The target is the UPF0235 protein FZC35_01410 from Candidatus Cytomitobacter indipagum.

Target sequence: MTKCYQEAHESCLQDFIEKLQDLNDITIKIKVTPKAKSSRIKKDKDLYKVYVTEPAKNGKANKAVIELIAKQFGVSKSNVIIKSGLTSREKIILIKAN

Starting nanobody (VHH), numbered sequentially rather than by an antibody scheme: QVQLVESGGGSVQAGGSLRLSCAASGNTLDDYVMGWFRQAPGKEREGVAALTPNLELPYYADSVKGRFTVSLDNAKNTVYLQMNSLKPEDTALYYCAAGINFDARGRFDASLYDYWGQGTQVTVSA

The predicted pose of the binder on its target:
Amino acid sequence: MTKCYQEAHESCLQDFIEKLQDLNDITIKIKVTPKAKSSRIKKDKDLYKVYVTEPAKNGKANKAVIELIAKQFGVSKSNVIIKSGLTSREKIILIKAN
Amino acid sequence: QVQLVESGGGSVQAGGSLRLSCAASGNTLDDYVMGWFRQAPGKEREGVAALTPNLELPYYADSVKGRFTVSLDNAKNTVYLQMNSLKPEDTALYYCAAGINFDARGRFDASLYDYWGQGTQVTVSA
């Protein structure tokens, strides 16, 4: 700690930033296709295309979207939050690094 | 269903760089989690880096963060591991692996990977 503070203010900051990269929350834009033949997700530039087999009724597709994102991004389901577009196929998702 | 061939290993001095290649054949990588593992003599195999090609999302073990970079060339169906600022403790046999449809929370669990390359040796001298 002392060496980090004295010698390399930038080095301490860089090490801290690198650790935060694994802990950074990220926000992604998705477009959901419900009732797809298989569940999958693919990045297309600034958008993630999310396919779920569940219908868009009674929150079933939303639950499946959260589960698929958690699985594919390697985070817990509680860290996948629909920030906007709860009833829309186009959604903003917050993925917490926790 | 997929065959993996690593290349690019060799000997370098500490502080040097190497780029490992993992050429895949037999299938596209869209549905796989790709991993780089290493095993030093007398030690357990450990995960080093991983990539979800469909999400373009990389992961790194703490011991290599900031020094190693994993990437994908879709046209060549090849995953790369760029290794910079190499240390003697990076000396190991490096393996490329692929696992289909598994949960990326297990990305450094070798038991979840179905397909393995033969390995390429990396030796870093002091």
């Amino acid at each position: 700690m002392t060496k980090c503070y004295q010698e390399a203010h930038e080095s301490c900051l860089q090490d801290f930033i690198e650790k935060l990269q694994d802990l950074n929350d990220i926000t992604i834009k998705i477009k959901v296709t419900p009732k797809a033949k298989s569940s999958r997700i693919k990045k297309d530039k600034d958008l993630y295309k999310v396919y779920v087999t569940e219908p868009a009724k009674n929150g079933k597709a939303n639950k499946a979207v959260i589960e698929l994102i958690a699985k594919q991004f390697g985070v817990s389901k509680s860290n996948v939050i629909i920030k906007s577009g709860l009833t829309s196929r186009e959604k903003i998702i917050l993925i917490k690094a926790n | 269903q997929v065959q993996l061939v690593e290349s690019g290993g060799g000997s370098v001095q500490a502080g040097g760089s190497l780029r490992l290649s993992c050429a895949a054949s037999g299938n596209t990588l869209d549905d796989y989690v790709m991993g780089w593992f290493r095993q030093a003599p007398g030690k357990e195999r450990e995960g080093v880096a991983a990539l979800t090609p469909n999400l373009e999302l990389p992961y790194y073990a703490d011991s290599v963060k900031g020094r190693f970079t994993v990437s994908l060339d879709n046209a060549k169906n090849t995953v790369y591991l760029q290794m910079n600022s190499l240390k003697p403790e990076d000396t190991a046999l490096y393996y490329c692996a692929a696992g289909i449809n598994f949960d990326a929370r297990g990305r450094f669990d070798a038991s979840l990977y179905d397909y393995w390359g033969q390995g390429t040796q990396v030796t870093v001298s002091a």

Every structure and outcome here is a computed view of the interface, and none comes from a laboratory measurement.

## Variant 1: L57P and F102W

Q: What happens when the starting nanobody, the first template, takes L57P in CDR2 and F102W in CDR3?

A: The variant ranks worse. In the template, binder Leu57 rests against target Phe73, while binder Phe102 only grazes target Lys71. The variant cannot be placed reliably, so its contacts are unknown. Proline may distort CDR2, or tryptophan may be too bulky.

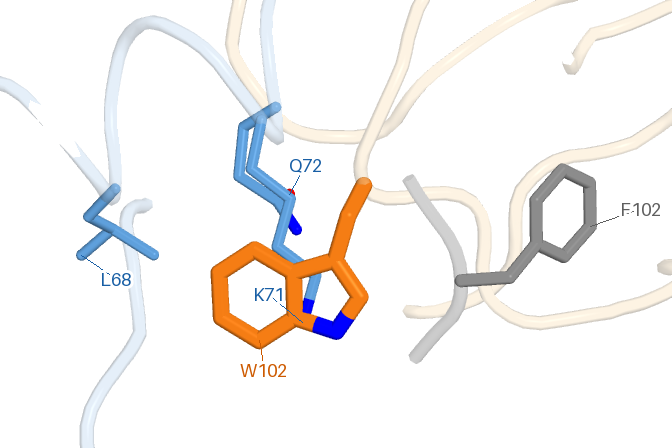
F102W is overlaid on the template's pose, with the old side chain gray, the new one orange and target Leu68, Lys71 and Gln72 blue. Each close-up shows one of several predicted models, with close polar atoms joined by dashes; a bond that most other predictions lack is treated as absent in the text.

## Variant 2: L57V and A104P

Q: How does L57V fare alongside A104P in CDR3?

A: The modelled interaction gets weaker, and the binding geometry is uncertain. Binder Ala104 normally shares a main-chain hydrogen bond with target Lys71, which proline, rigid and lacking an amide hydrogen, could disturb. The shorter valine may also reach target Phe73 less well.

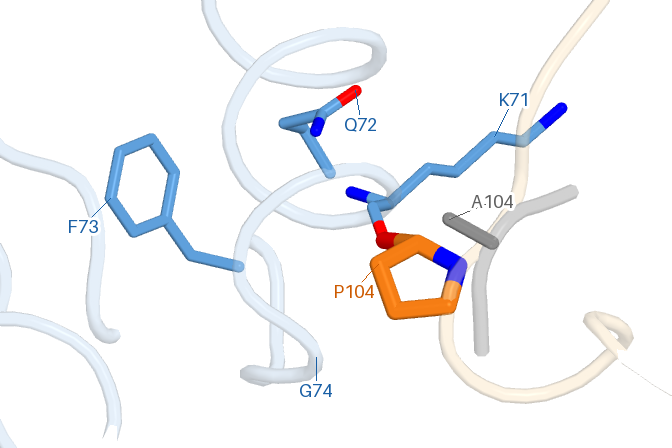
A104P is shown with target Lys71, Gln72, Phe73 and Gly74.

## Variant 3: L55P and F102N

Q: What comes of combining L55P in CDR2 with F102N?

A: This pair scores below the template. Binder Leu55 nestles among target Ile41, Tyr48, Gln72 and Phe73, a largely hydrophobic pocket between strands and a helix. Proline probably fills it poorly, but there is no dependable model of the variant, and the loss of the binder's Phe102 ring may also matter.

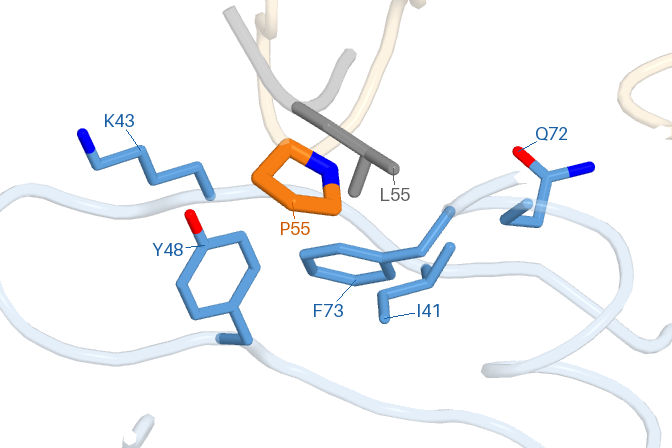
L55P is overlaid on the template's pose among target Ile41, Lys43, Tyr48, Gln72 and Phe73.

## Variant 4: F102I

Q: What does F102I do alone?

A: It is expected to reduce affinity. Binder Phe102 hardly meets target Lys71, and the position of its replacement is unresolved, so the contacts do not explain the result. Perhaps a β-branched residue, one that forks next to the backbone, alters the shape of CDR3.

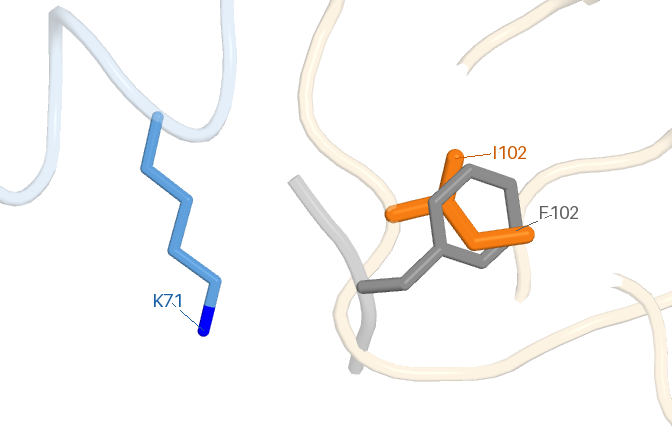
F102I is overlaid on the template's pose beside target Lys71.

## Variant 5: N54S and D103E

Q: How do N54S in CDR2 and D103E in CDR3 compare with the template?

A: Together they rank worse. Binder Asn54 hydrogen-bonds to target Gln72 and to the backbone of target Ile41 and Lys43, while binder Asp103 leans on target Lys71. Serine may be too short to span the same partners, though the variant's placement is unclear and the longer glutamate could contribute.

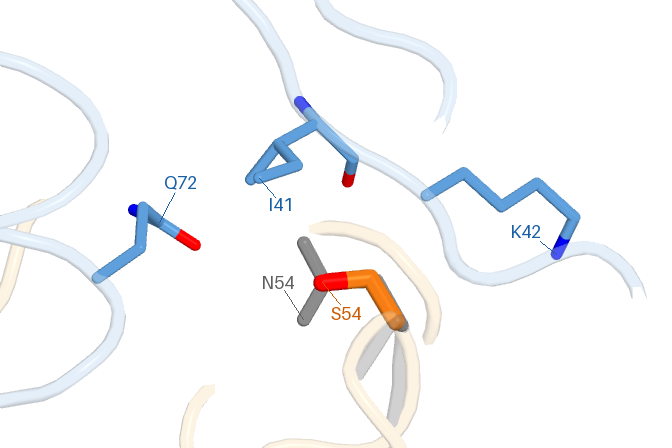
N54S is overlaid on the template's pose near target Ile41, Lys42 and Gln72.

## Variant 6: R107Y

Q: What is the effect of R107Y, further along CDR3?

A: The modelled interaction weakens. Binder Arg107 only brushes target Gly74, and no trustworthy arrangement emerges with tyrosine. A flexible, positive side chain becomes a neutral ring, but so faint a contact does not reveal why that matters.

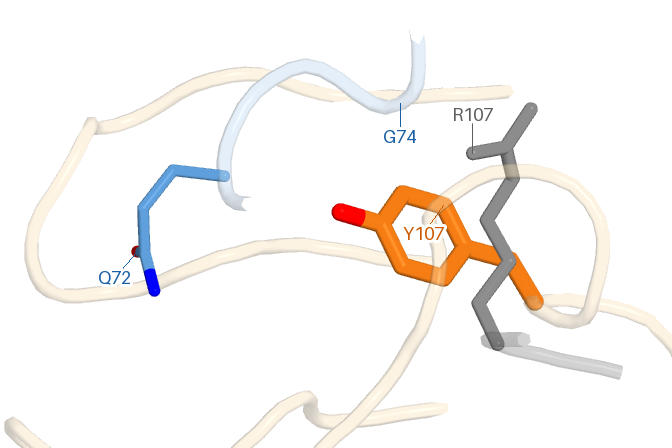
R107Y appears with target Gln72 and Gly74.

## Variant 7: D103N

Q: Where does D103N, which turns an acid into an amide, rank?

A: It ranks about level with the template, which is kept. Binder Asp103 lies against target Lys71 without a salt bridge, so its charge may be dispensable. The asparagine's own contacts are unknown because the variant's pose is uncertain.

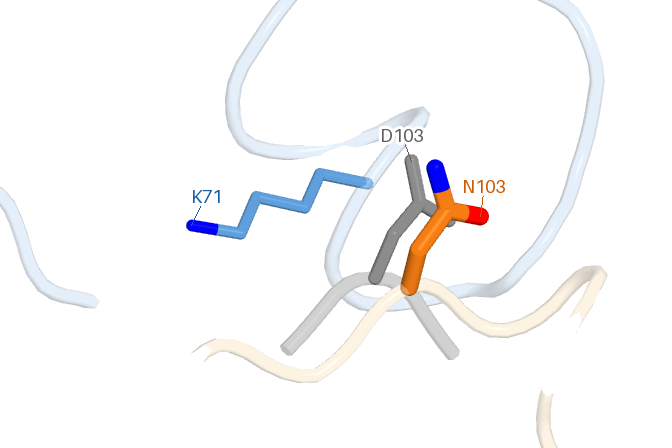
D103N is overlaid on the template's pose next to target Lys71.

## Variant 8: L55D and F102I

Q: What follows when L55D is paired with F102I?

A: The variant scores below the template and has no well-defined placement. Aspartate would put a charge where binder Leu55 meets target Ile41, Tyr48 and Phe73, which is usually costly. However, F102I ranks worse by itself, so the aspartate's share is unknown.

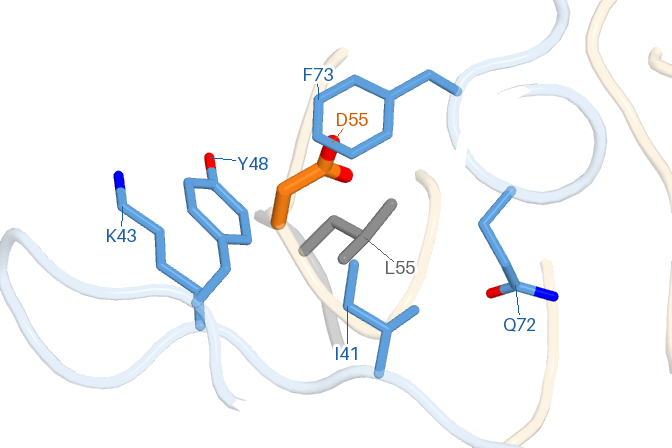
L55D is overlaid on the template's pose among target Ile41, Lys43, Tyr48, Gln72 and Phe73.

## Variant 9: L55I

Q: How does L55I, an exchange between isomers, fare?

A: It ranks far better and becomes the template. Binder Ile55 touches the same target residues as leucine did: Ile41, Tyr48, Gln72 and Phe73. Binder Arg105 even loses its hydrogen bond to the backbone of target Val75, so the contacts alone do not explain the gain. Isoleucine's branching may fit the pocket more closely or steady CDR2.

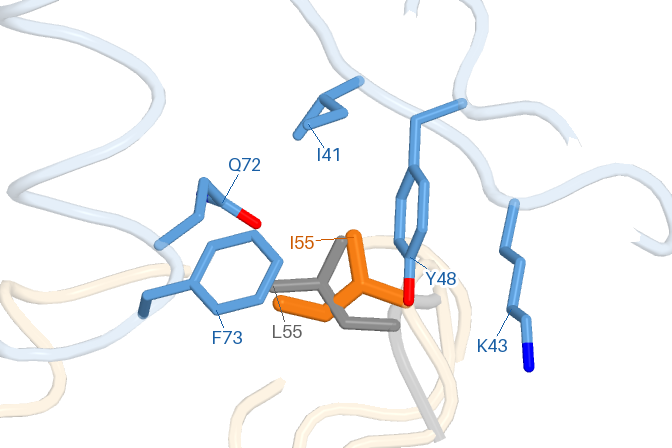
L55I is shown among target Ile41, Lys43, Tyr48, Gln72 and Phe73.

## Variant 10: T52N and F102Q

Q: With L55I carried forward, what do T52N in CDR2 and F102Q do?

A: They are expected to reduce affinity. Binder Thr52 and Phe102 made only marginal contact, whereas Asn52 and the backbone of Gln102 both hydrogen-bond to target Gln72. Yet the nanobody shifts: its Asp30 loses a salt bridge to target Lys42, and its Asn54 loses bonds to target Ile41 and Gln72. The new bonds seem to be worth less than those displaced.

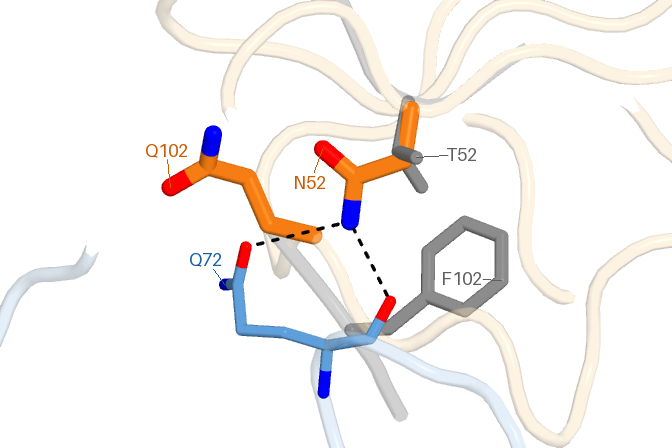
T52N and F102Q are shown by target Gln72, with the template overlaid on the variant's pose.

## Variant 11: T52S and F102Y

Q: What about T52S and F102Y at the same positions?

A: The result ranks worse than the template. Binder Ser52 skims target Gln72 as threonine did, while binder Tyr102 lies against that glutamine and bonds to it through its own backbone. Binder Tyr59 moves its hydrogen bond from the backbone of target Phe73 to that of Gln72, and binder Asn101 loses its bond to target Lys71. This rearrangement along the helix may outweigh the added contact.

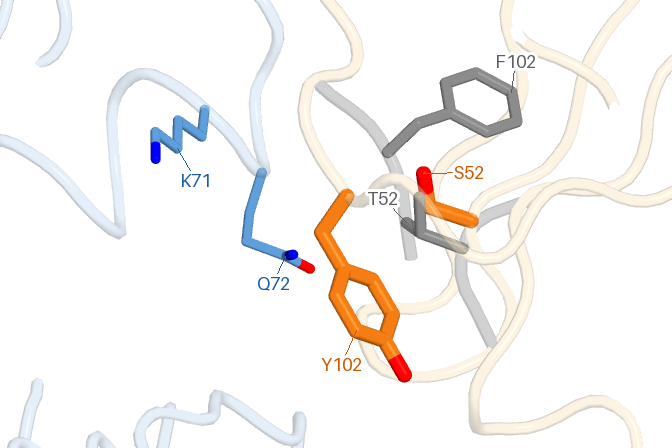
F102Y and T52S appear with target Lys71 and Gln72.

## Variant 12: I55T and E56Y

Q: How does the design respond to I55T and E56Y, neighbours in CDR2?

A: The modelled interaction gets much weaker, with no reliable pose. Threonine keeps the branching of binder Ile55 but is smaller and more polar, probably a poor match for the pocket. Tyrosine cannot reproduce the salt bridge from binder Glu56 to target Lys43. Either loss could dominate.

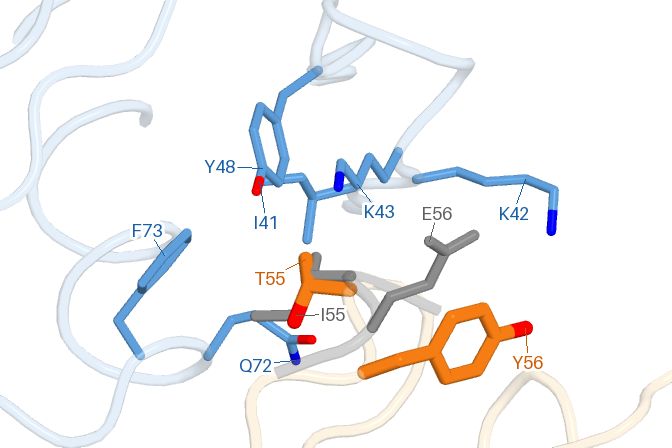
I55T and E56Y are overlaid on the template's pose with target Ile41, Lys42, Lys43, Tyr48, Gln72 and Phe73.

## Variant 13: N54Y

Q: What does N54Y do by itself?

A: It scores far below the template. Binder Tyr54 gives up asparagine's hydrogen bonds, instead lying along target Arg40 and Ile41 and bonding to the backbone of target Ser39. The nanobody moves and gains contacts with target Gln72 and Lys42, but its Asp30 and Glu56 lose their salt bridges. The ring seems too large for the original arrangement.

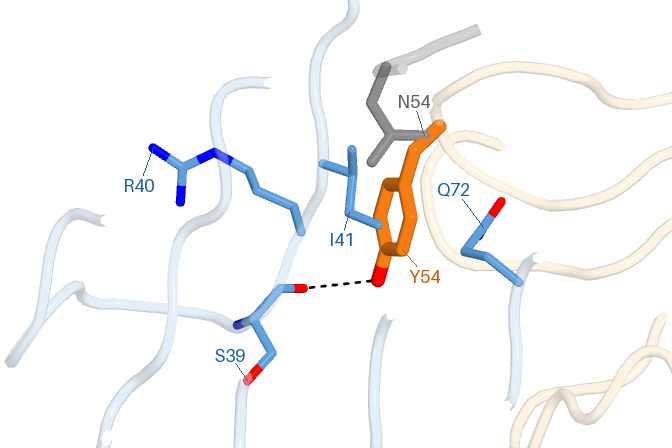
N54Y is shown with target Ser39, Arg40, Ile41 and Gln72.

## Variant 14: P58A and I100V

Q: What comes of P58A in CDR2 together with I100V in CDR3?

A: The modelled interaction gets much stronger, and both substitutions join L55I in the template. Neither original residue touched the target consistently, nor does binder Val100. In a shifted pose, binder Ala58 meets target Leu20 and forms main-chain hydrogen bonds with target Gln21 and Leu23. Binder Glu56 also pairs its backbone with target Gln21, while binder Leu51 and Asp30 settle against target Leu20 and Lys42, respectively.

Replacing proline frees a backbone NH, which plausibly lets this target loop line up beside CDR2 like an extra strand. Neither substitution is tested alone, so I100V may contribute too.

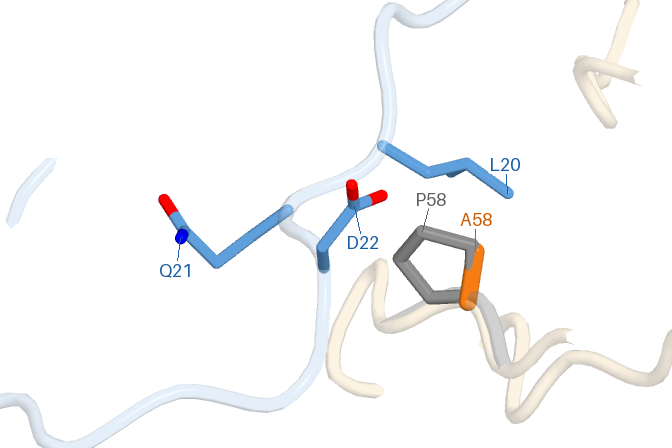
P58A is shown by target Leu20, Gln21 and Asp22, with the preceding template overlaid on the variant's pose.

## Variant 15: N54P

Q: How does N54P fare on this template?

A: It ranks far worse. Binder Pro54 keeps the main-chain bond with target Lys43 and touches target Lys42, but lacks asparagine's bonds to target Ile41 and Gln72. Binder Asp30 fits less closely against target Lys42, and binder Leu57 parts from target Asp22 and Leu23. The missing side-chain amide may therefore loosen a wider area.

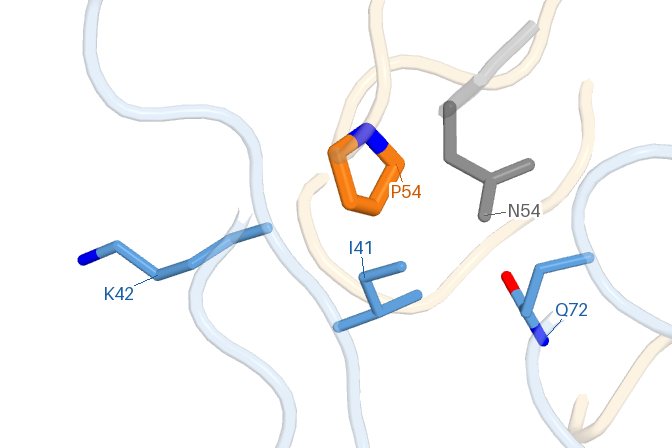
N54P appears with target Ile41, Lys42 and Gln72.

## Variant 16: D103S

Q: What is the effect of D103S?

A: The ranking is essentially unchanged, and the template keeps its aspartate. Binder Ser103 still rests against target Lys71, although binder Asn101 loses its backbone bond to that lysine. As with D103N, a negative charge appears unnecessary here.

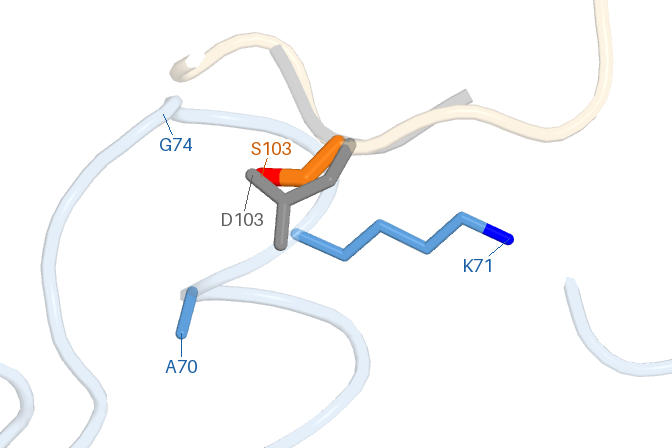
D103S is shown with target Ala70, Lys71 and Gly74.

## Variant 17: N54E

Q: What happens with N54E, which brings a longer, charged side chain?

A: It is expected to reduce affinity sharply. Binder Glu54 retains only the main-chain bond with target Lys43. The nanobody repositions, separating its Asp30 from target Lys42 and its Leu57 from target Asp22. A charged carboxylate cannot donate hydrogen bonds as asparagine's amide does, and the extra length probably adds to the mismatch.

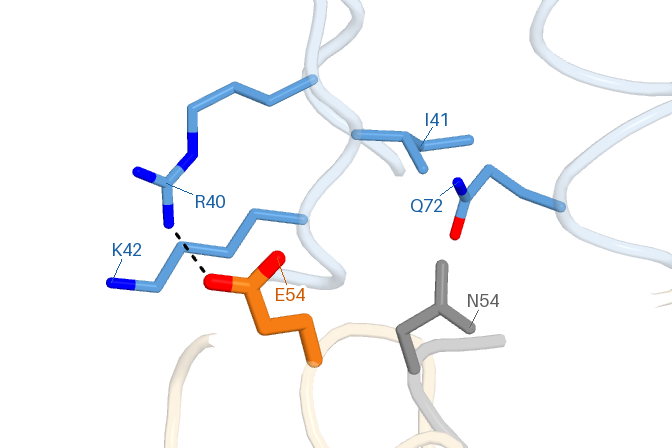
N54E appears with target Arg40, Ile41, Lys42 and Gln72.

## Variant 18: A58I

Q: How does A58I compare with the template?

A: It scores far below it. Binder Ile58 loses alanine's contact with target Leu20 and its backbone pairing with target Gln21 and Leu23, merely grazing target Phe16, Glu18 and Lys19 in an altered pose. Binder Leu51 and Glu56 lose their links to target Leu20 and Gln21, although binder Lys65 gains a salt bridge with target Asp22. Isoleucine has a backbone NH, so its bulk is the likelier obstacle.

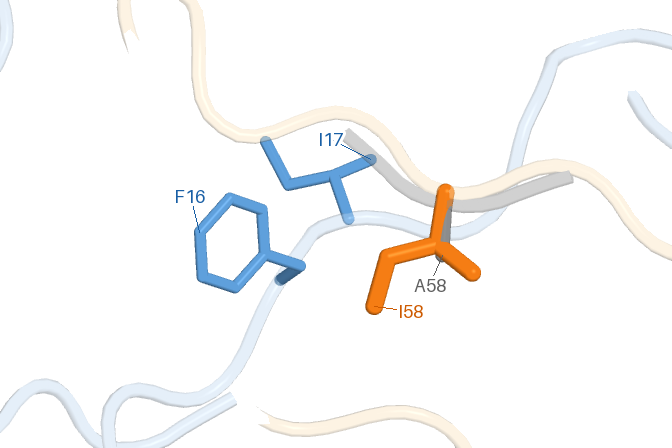
A58I is shown by target Phe16 and Ile17, with the template overlaid on the variant's pose.

## The resulting design

The best design overall carries L55I, P58A and I100V. It ranks far better than the starting nanobody, and its interface is predicted with confidence.

Final sequence: QVQLVESGGGSVQAGGSLRLSCAASGNTLDDYVMGWFRQAPGKEREGVAALTPNIELAYYADSVKGRFTVSLDNAKNTVYLQMNSLKPEDTALYYCAAGVNFDARGRFDASLYDYWGQGTQVTVSA

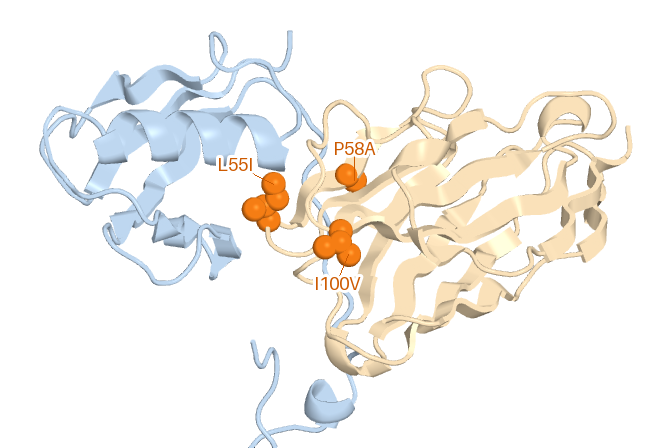
The whole final complex is shown with the target pale blue, the binder pale orange and the side chains from L55I, P58A and I100V as orange spheres.

## What this target wants from a binder

The predictions favor an interface centred on CDR2. Binder position 55 does best with isoleucine, seated among target Ile41, Tyr48, Gln72 and Phe73. Proline, aspartate and threonine there all rank worse, though each comes with another substitution. At binder position 54, asparagine's compact amide appears suited to linking target Ile41 and Gln72, whereas tyrosine, proline and glutamate each rank far worse.

At binder position 58, the models favor a small residue with a free backbone NH, alanine rather than proline or isoleucine, to pair with the target loop from Leu20 to Leu23. Binder Leu51, Leu57 and Tyr59 add nonpolar contact there, and the binder's framework residues Val70, Leu72 and Tyr80 meet target Leu20, Glu18 and Ile17, respectively. The acidic binder residues Asp30 and Glu56 complement target Lys42 and Lys43.

CDR3 holds the target from Lys71 to Val75, partly through backbone bonds. Binder position 103 tolerates asparagine or serine, while the predictions favor keeping binder Phe102 and Arg107, for reasons their contacts leave unclear. They disfavor the variants that add proline to the contacting loops, and those that gain new hydrogen bonds at the expense of the established network.